The target is a blue (type 1) copper domain-containing protein from a Gammaproteobacteria bacterium: MKKTTQLLGIFLGAVWLNLAAAGNDVVNVEELDIEYAPDAITLQLGQTLHLVNKDPFFHNSRISVLKADGSEGTVVMKAKKELPNDETDFKFTKTGKYKIRCMVHDGMTAVVTVTK

The starting design is a 63-residue minibinder: QSKSPEAKYASFLRMIYRRYRENGGRLDEEDRREMRAMLRWLRRKGLEDEAREMERVMRELLR

Predicted structure:
């Protein structure tokens, strides 16, 4: 009982625990007032990052690996034009840290931490 | 790392003037829409001096 509750539930079996875990498969981020909200995101492999442009401005989100020295590495999601109300879904394939950057608005960034 | 509304406006102006210079003194329809959106946003944020400046910039760059 308690071990399952600590981990994901209990004698309730793997099926029930799996259903509870699956109920949180999307992490929402709004693009509003020329910011990502939230601008610090944690998600697990398998979860979908969901970006929604809530601004009247175009946005142009790029996602790259964030290196330990703070520089950006390999691009994992290419920038594309995001019209007002456009939605963008993305799934990460590796754990680590990533930076989201709008290529139109200087300083509009977020950090994503991807865990197992 | 939220910037102030004033800093966001300043960055927008730098981008617009850069595009204007790089495109031979021209702005496209998307730039015009973005300037109008910025003007509305400035008014919503209560940045009235900046809104008046944006209006002047639009008169100069959009003819």
């Amino acid at each position: 009982m308690k071990k399952t509750t600590q981990l994901l539930g209990i004698f309730l079996g793997a099926v029930w625990l799996n259903l509870a875990a699956a109920g949180n498969d999307v992490v929402n981020v709004e693009e509003l007032d020329i910011e990502y909200a939230p601008d610090a995101i944690t998600l697990q492999l398998g979860q979908t990052l969901h970006l929604v442009n809530k601004d009247p401005f175009f946005h142009n989100s790029r996602i790259s690996v964030l290196k330990a020295d703070g520089s950006e590495g390999t691009v994992v999601m290419k920038a594309k034009k995001e019209l007002p109300n456009d939605e963008t879904d993305f799934k990460f394939t590796k754990t680590g840290k990533y930076k989201i950057r709008c290529m139109v608005h200087d300083g509009m960034t977020a950090v994503v931490t991807v865990t197992k | 790392q939220s910037k102030s509304p004033e800093a966001k406006y300043a960055s927008f102006l730098r981008m617009i003037y850069r595009r204007y210079r790089e495109n031979g003194g021209r702005l496209d329809e998307e730039d015009r829409r973005e300037m109008r959106a910025m003007l509305r946003w400035l008014r919503r944020k209560g940045l009235e001096d900046e809104a008046r400046e944006m209006e002047r910039v639009m008169r100069e760059l959009l003819r």

The site is built mostly from target loops. It offers an acidic stretch around D33 and E35, a hydrophobic patch at P56, F57 and F58 with K81 nearby, and a mixed segment from M103 to M108. The binder meets it with an N-terminal loop and two helices. All structures and effects described here are computed, and none has experimental confirmation. Every mutation is in the binder and is made on the best design so far.

## Design 1: R14Y, A37Y

The predicted outcome of R14Y and A37Y is a loss in target engagement. Originally, R14 in helix 1 grazes target D106, and A37 in helix 2 rests against target P56 and F57. The variant cannot be placed reliably, so crowding by the tyrosines is only a guess.

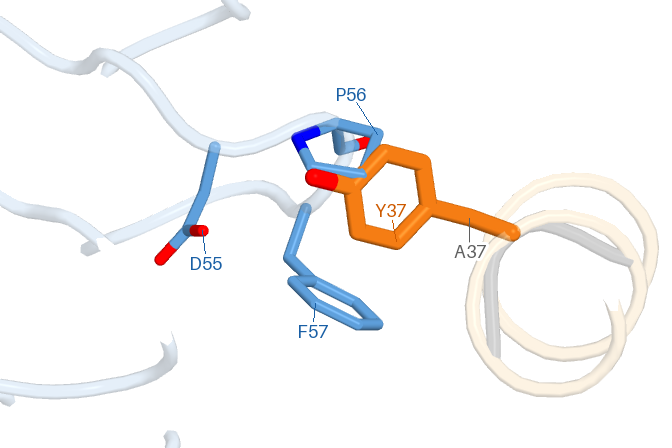
A37Y overlaid on the earlier pose, with the old side chain gray, the new one orange, and target D55, P56 and F57 blue. Here and below, any dashes link polar atoms that lie close in one sampled model; some don't hold up in repeat predictions, and the text doesn't count them.

## Design 2: S11L, M38Q

Against the starting design, S11L with M38Q is predicted to bind far more weakly. S11 in helix 1 lightly touches target D106, and M38 in helix 2 lies against target F57. No dependable complex emerges after mutation. Leucine may be too bulky, or polar glutamine may suit the aromatic ring poorly.

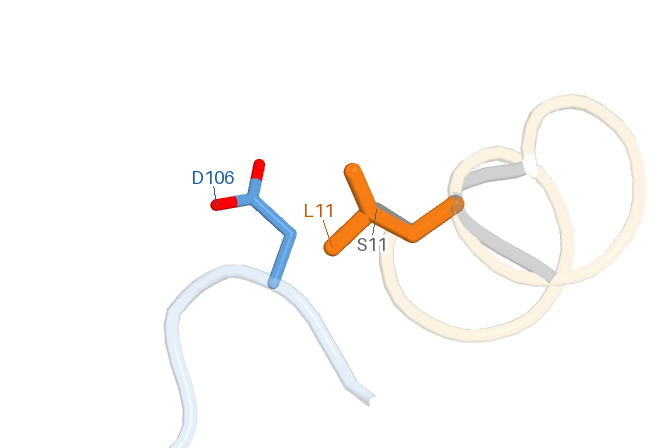
S11L overlaid on the earlier pose, beside target D106.

## Design 3: K3M, M15F

The modeled complex suggests that K3M and M15F greatly tighten binding, and both are carried forward. In the N-terminal loop, position 3 trades a hydrogen bond to the backbone of target D106 for packing against target G107 and M108. In helix 1, F15 keeps methionine's contact with target V104 and also reaches target F58.

Nearby, binder K8, S11 and W41 gain contacts, while A37 leaves target P56 and M38 leaves target F57. Better nonpolar coverage plausibly explains the gain, though neither mutation can claim it alone.

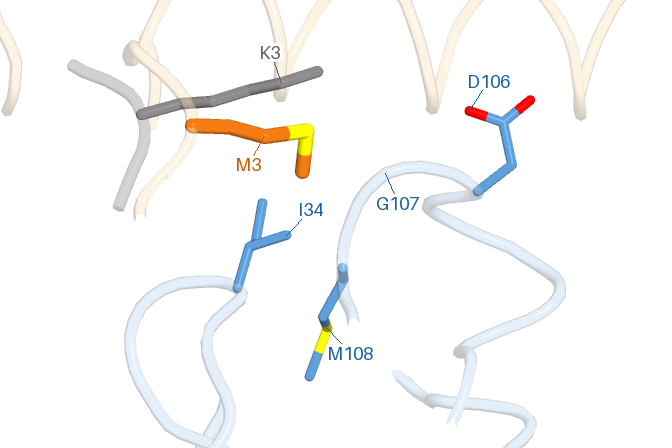
K3M with target I34, D106, G107 and M108.

## Design 4: E30V, R44H

Following E30V and R44H, both in helix 2, the target is expected to be bound far worse than by the best design so far. E30 lies against target F58 and forms a salt bridge with target K81, whereas valine keeps only the packing. Binder M3 also slips off target M108. Position 44 has no stable contact in either form, making the lost charge pair the likelier cause.

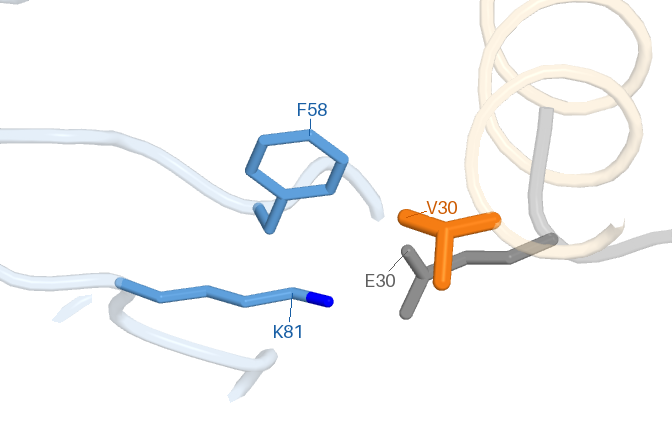
E30V with target F58 and K81.

## Design 5: P5M, A37L

The computed outcome of P5M and A37L is an improvement, and both are kept. Position 5 in helix 1 makes no lasting contact before or after. L37 touches target F57 as alanine did, and binder M38 returns to that ring, while binder K8 exchanges a salt bridge to target D33 for packing. Leucine may cover the ring more fully, although its effect is not isolated.

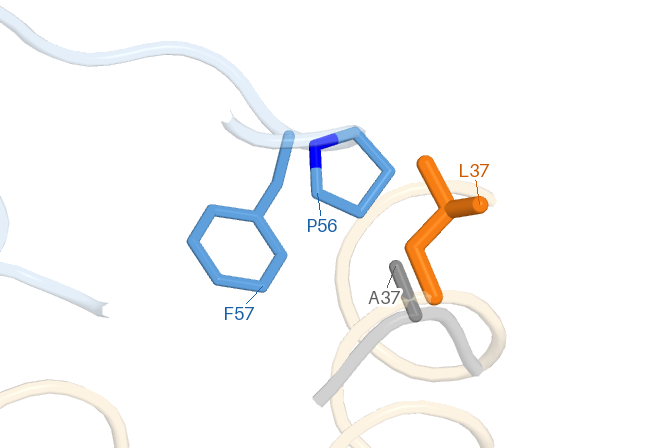
A37L beside target P56 and F57.

## Design 6: A7E, L13V, L47A

Compared with the best design so far, A7E, L13V and L47A give stronger predicted binding, and all three are carried forward. Positions 7 and 13 lie in helix 1 and position 47 in a loop, and none steadily touches the target in either form. Binder W41 gains contact with target P56, while K8 loses its packing against target D33. The helices may settle differently, but the contacts do not clearly explain the gain.

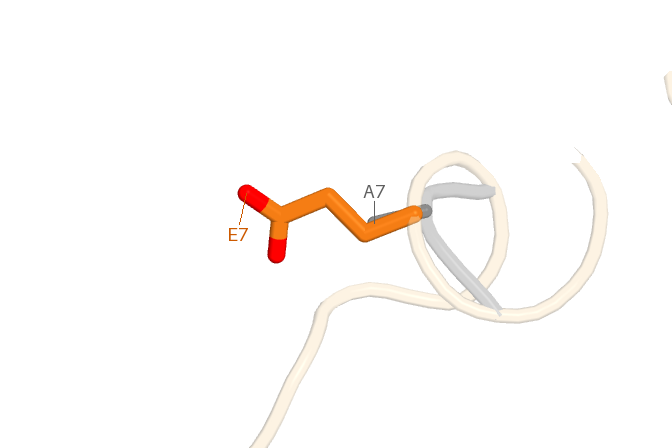
A7E, with no target residue close enough to draw.

## Design 7: R14A, L37Y, K45R

The model suggests that R14A, L37Y and K45R greatly loosen binding. By now R14 forms a salt bridge with target D106, which alanine cannot supply. Y37 still meets target F57, and R45 in helix 2 preserves lysine's salt bridge with target D33, but binder W41 loses target P56. The missing charge pair and the bulk of tyrosine are both plausible causes.

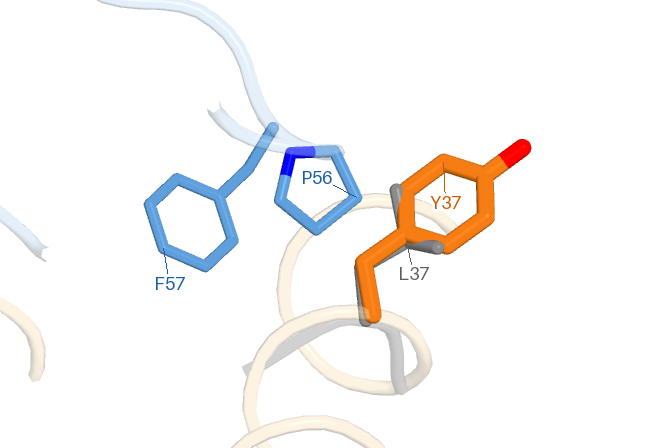
L37Y beside target P56 and F57.

## Design 8: Q1I, E30Y

After Q1I and E30Y, the target is predicted to be bound less well. The binder's first residue hydrogen-bonds to target D39 through its backbone, so isoleucine retains that bond. Y30 lies against target F58 and K81 but forms no salt bridge. As with valine, packing here seems not to replace the negative charge.

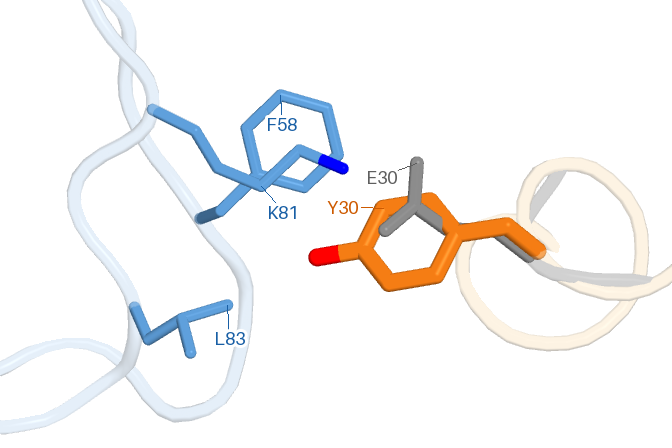
E30Y with target F58, K81 and L83.

## Design 9: M3E, K8N

For M3E with K8N, the predicted outcome is a large loss. Beforehand, M3 covers target G107 and M108. K8 in helix 1 runs along target I34 and E35, pairs its charge with E35, and hydrogen-bonds to the backbone of target D33. The variant's placement is uncertain, but removing a positive charge and adding a negative one probably suits this acidic surface badly.

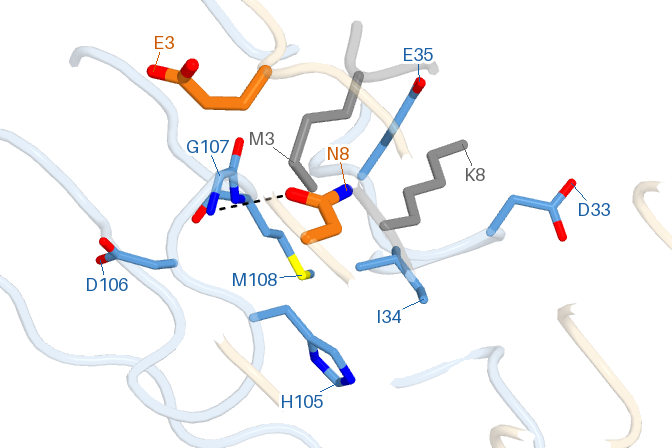
K8N and M3E with target D33 to E35 and H105 to M108.

## Design 10: K8V, F12H

Relative to the best design so far, K8V with F12H is computed to bind much more weakly. V8 retains only the contact with target I34, losing lysine's hydrogen bond and salt bridge. In helix 1, F12 lies against target V104 and H105, and histidine replaces that packing with a hydrogen bond to H105. The new bond apparently cannot offset these losses.

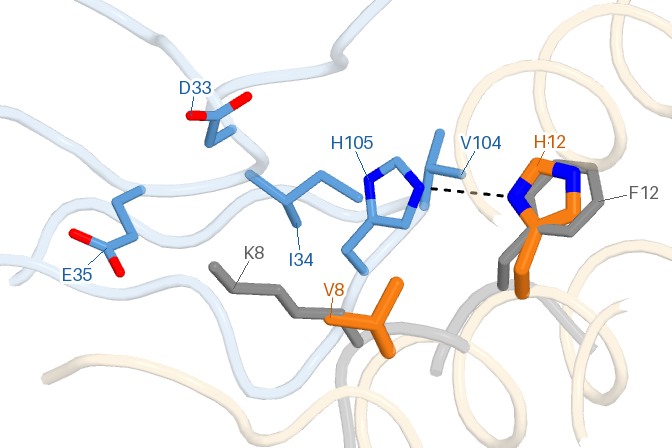
K8V and F12H with target D33, I34, E35, V104 and H105.

## Design 11: K8M, W41L

Modeling suggests that K8M and W41L loosen binding sharply. W41 in helix 2 normally spans target D33, I34, P56 and F57 and hydrogen-bonds to D33. Leucine is smaller and has no side-chain donor, while methionine approximates lysine's length without its charge. Either could matter, and the new complex is too uncertain to inspect.

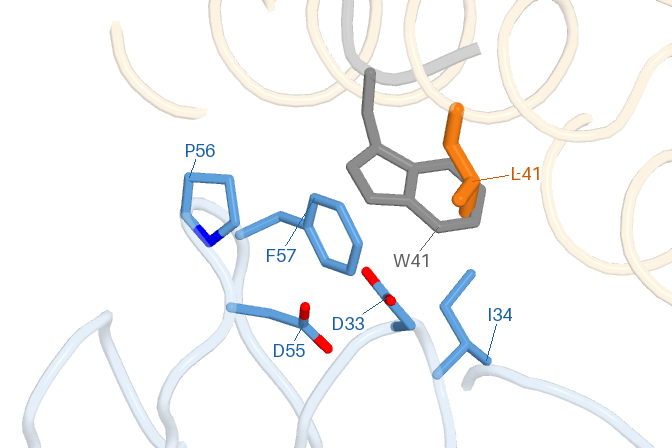
W41L with target D33, I34, D55, P56 and F57.

## Design 12: Q1E, S11V, R14I

With Q1E, S11V and R14I, the target is expected to be held far less well. V11 keeps serine's contact with target H105 and adds packing against target D106. However, I14 loses the salt bridge to D106, and E1 loses the backbone hydrogen bond to target D39. Giving an aspartate a nonpolar neighbor while removing its charge partner is probably costly, and E1 may be repelled by D39.

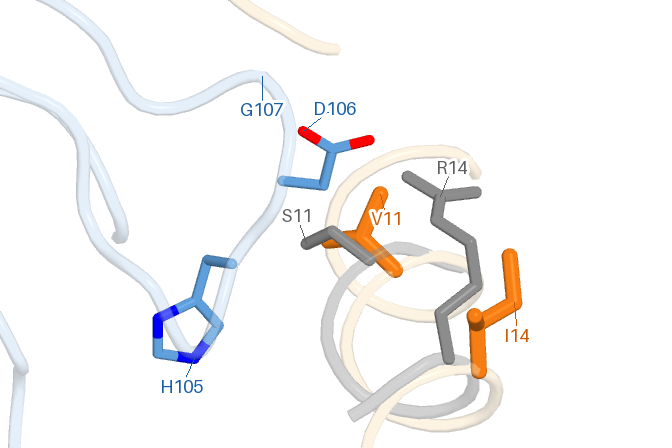
S11V and R14I with target H105, D106 and G107.

## Design 13: K8M, W41Y

The computed result of K8M and W41Y is a large loss in engagement. Tyrosine is aromatic and can donate a hydrogen bond, but its shape may not bridge target D33 and F57 as tryptophan does. Methionine again removes the charge facing target E35, which alone might explain the result. There is no trustworthy binding geometry to separate these explanations.

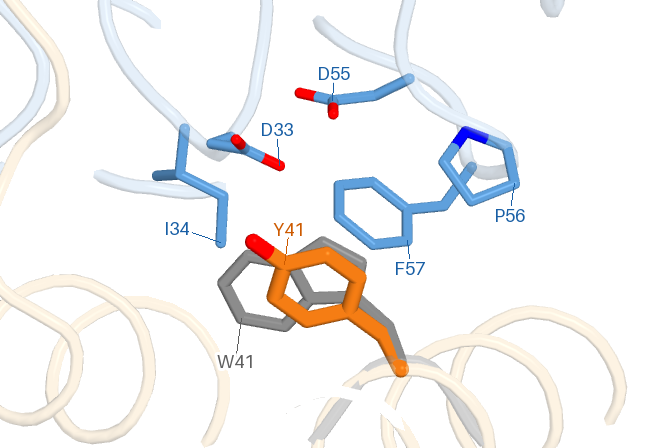
W41Y overlaid on the earlier pose, with target D33, I34, D55, P56 and F57.

## Design 14: K8Q, S11A, F15M

Set against the best design so far, K8Q, S11A and F15M give far weaker predicted binding. The new contacts are unresolved. Glutamine cannot form a salt bridge with target E35, alanine removes a hydroxyl near target H105, and methionine gives up the ring that reaches target F58. Any of these may contribute.

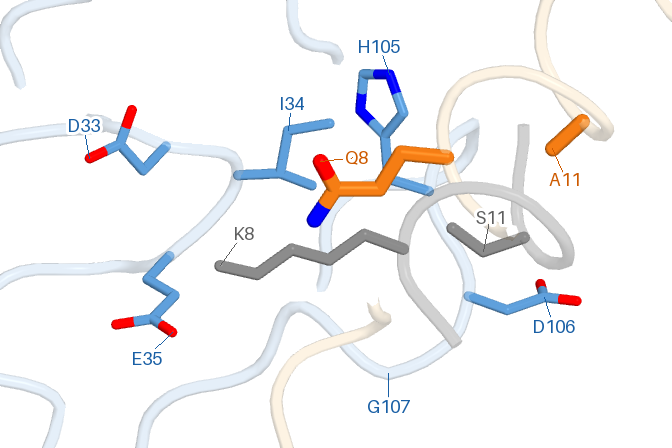
K8Q and S11A with target D33 to E35 and H105 to G107.

## Design 15: K8Y, E34D

The prediction for K8Y with E34D is much looser binding. E34 in helix 2 lies along target F57 and F58 and hydrogen-bonds to the backbone of F58. Aspartate keeps the charge but may fall short, while tyrosine puts a bulky neutral ring by the target's acidic stretch. Both ideas are tentative, since the variant finds no convincing fit.

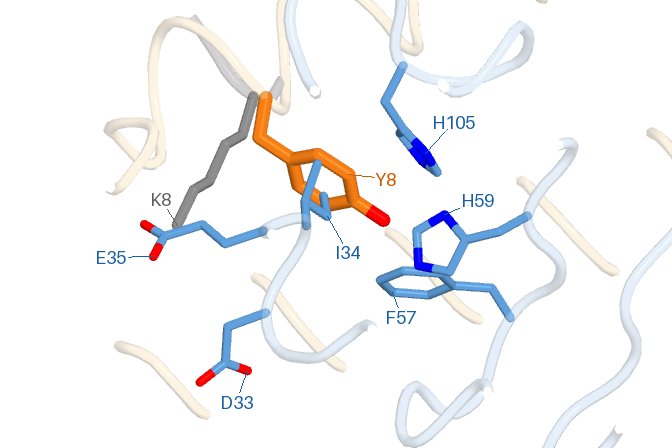
K8Y overlaid on the earlier pose, with target D33, I34, E35, F57, H59 and H105.

## Design 16: M3F, K8Q

Following M3F and K8Q, the target is predicted to be bound far worse. Phenylalanine stays hydrophobic but may fit target G107 and M108 less easily than flexible methionine. The new interface cannot be read with confidence, though the recurring loss of binder K8 is the simplest explanation.

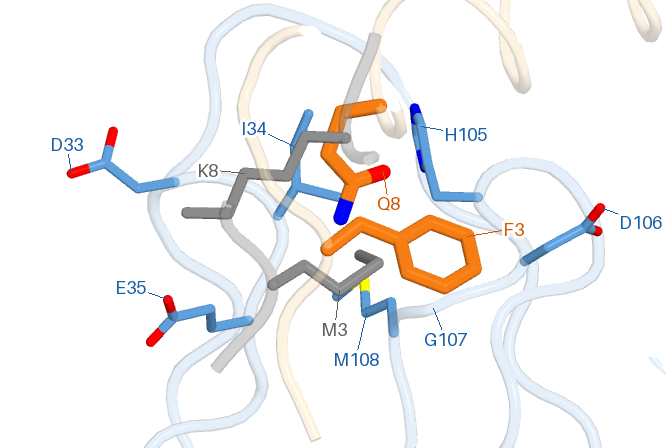
K8Q and M3F with target D33 to E35 and H105 to M108.

## Design 17: S2A, S11V, E30V

The modeled outcome of S2A, S11V and E30V is a large loss. Position 2 in the N-terminal loop only brushes target E35 in either form. V11 again presses against target H105 and D106, while V30 loses the salt bridge and scarcely reaches target F58 and K81. Positions 11 and 30 are therefore the likelier sources.

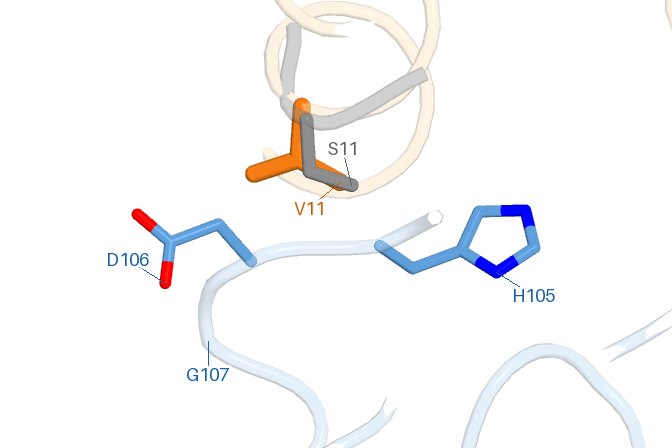
S11V with target H105, D106 and G107.

## The overall best and its interface

Design 6 is the best overall, with a confidently modeled interface and far better predicted binding than the start. It carries K3M, P5M, A7E, L13V, M15F, A37L and L47A: QSMSMEEKYASFVRFIYRRYRENGGRLDEEDRREMRLMLRWLRRKGAEDEAREMERVMRELLR

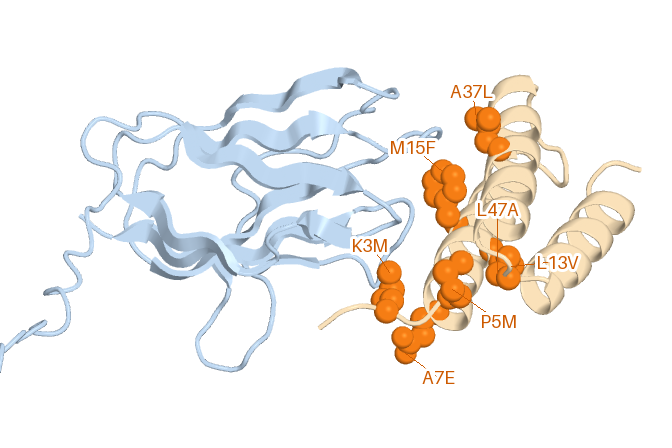
The whole final complex, with the target pale blue, the binder pale orange, and side chains that differ from the start as orange spheres.

The predictions favor a hydrophobic center bordered by complementary charges, although the mutations always come in groups and individual roles remain inferences. In the center, they favor aromatic binder residues, with F12 against target V104 and H105 and F15 against target F58 and V104. Nonpolar L37 and M38 cover target F57, and flexible M3 covers target G107 and M108. Binder W41 and E34 combine packing with hydrogen bonds, to target D33 and the backbone of target F58 respectively.

Around that center, the favored pairs are binder K8 with target E35, R14 with target D106, K45 with target D33, and E30 with target K81. Lysine at position 8 has the most support, since every design replacing it fares far worse.

The predictions argue against removing the charges at binder positions 8, 14 and 30. More tentatively, they disfavor larger nonpolar residues at 11, tyrosine at 37, polar replacements at 3, 12 and 38, and smaller side chains at 34 and 41.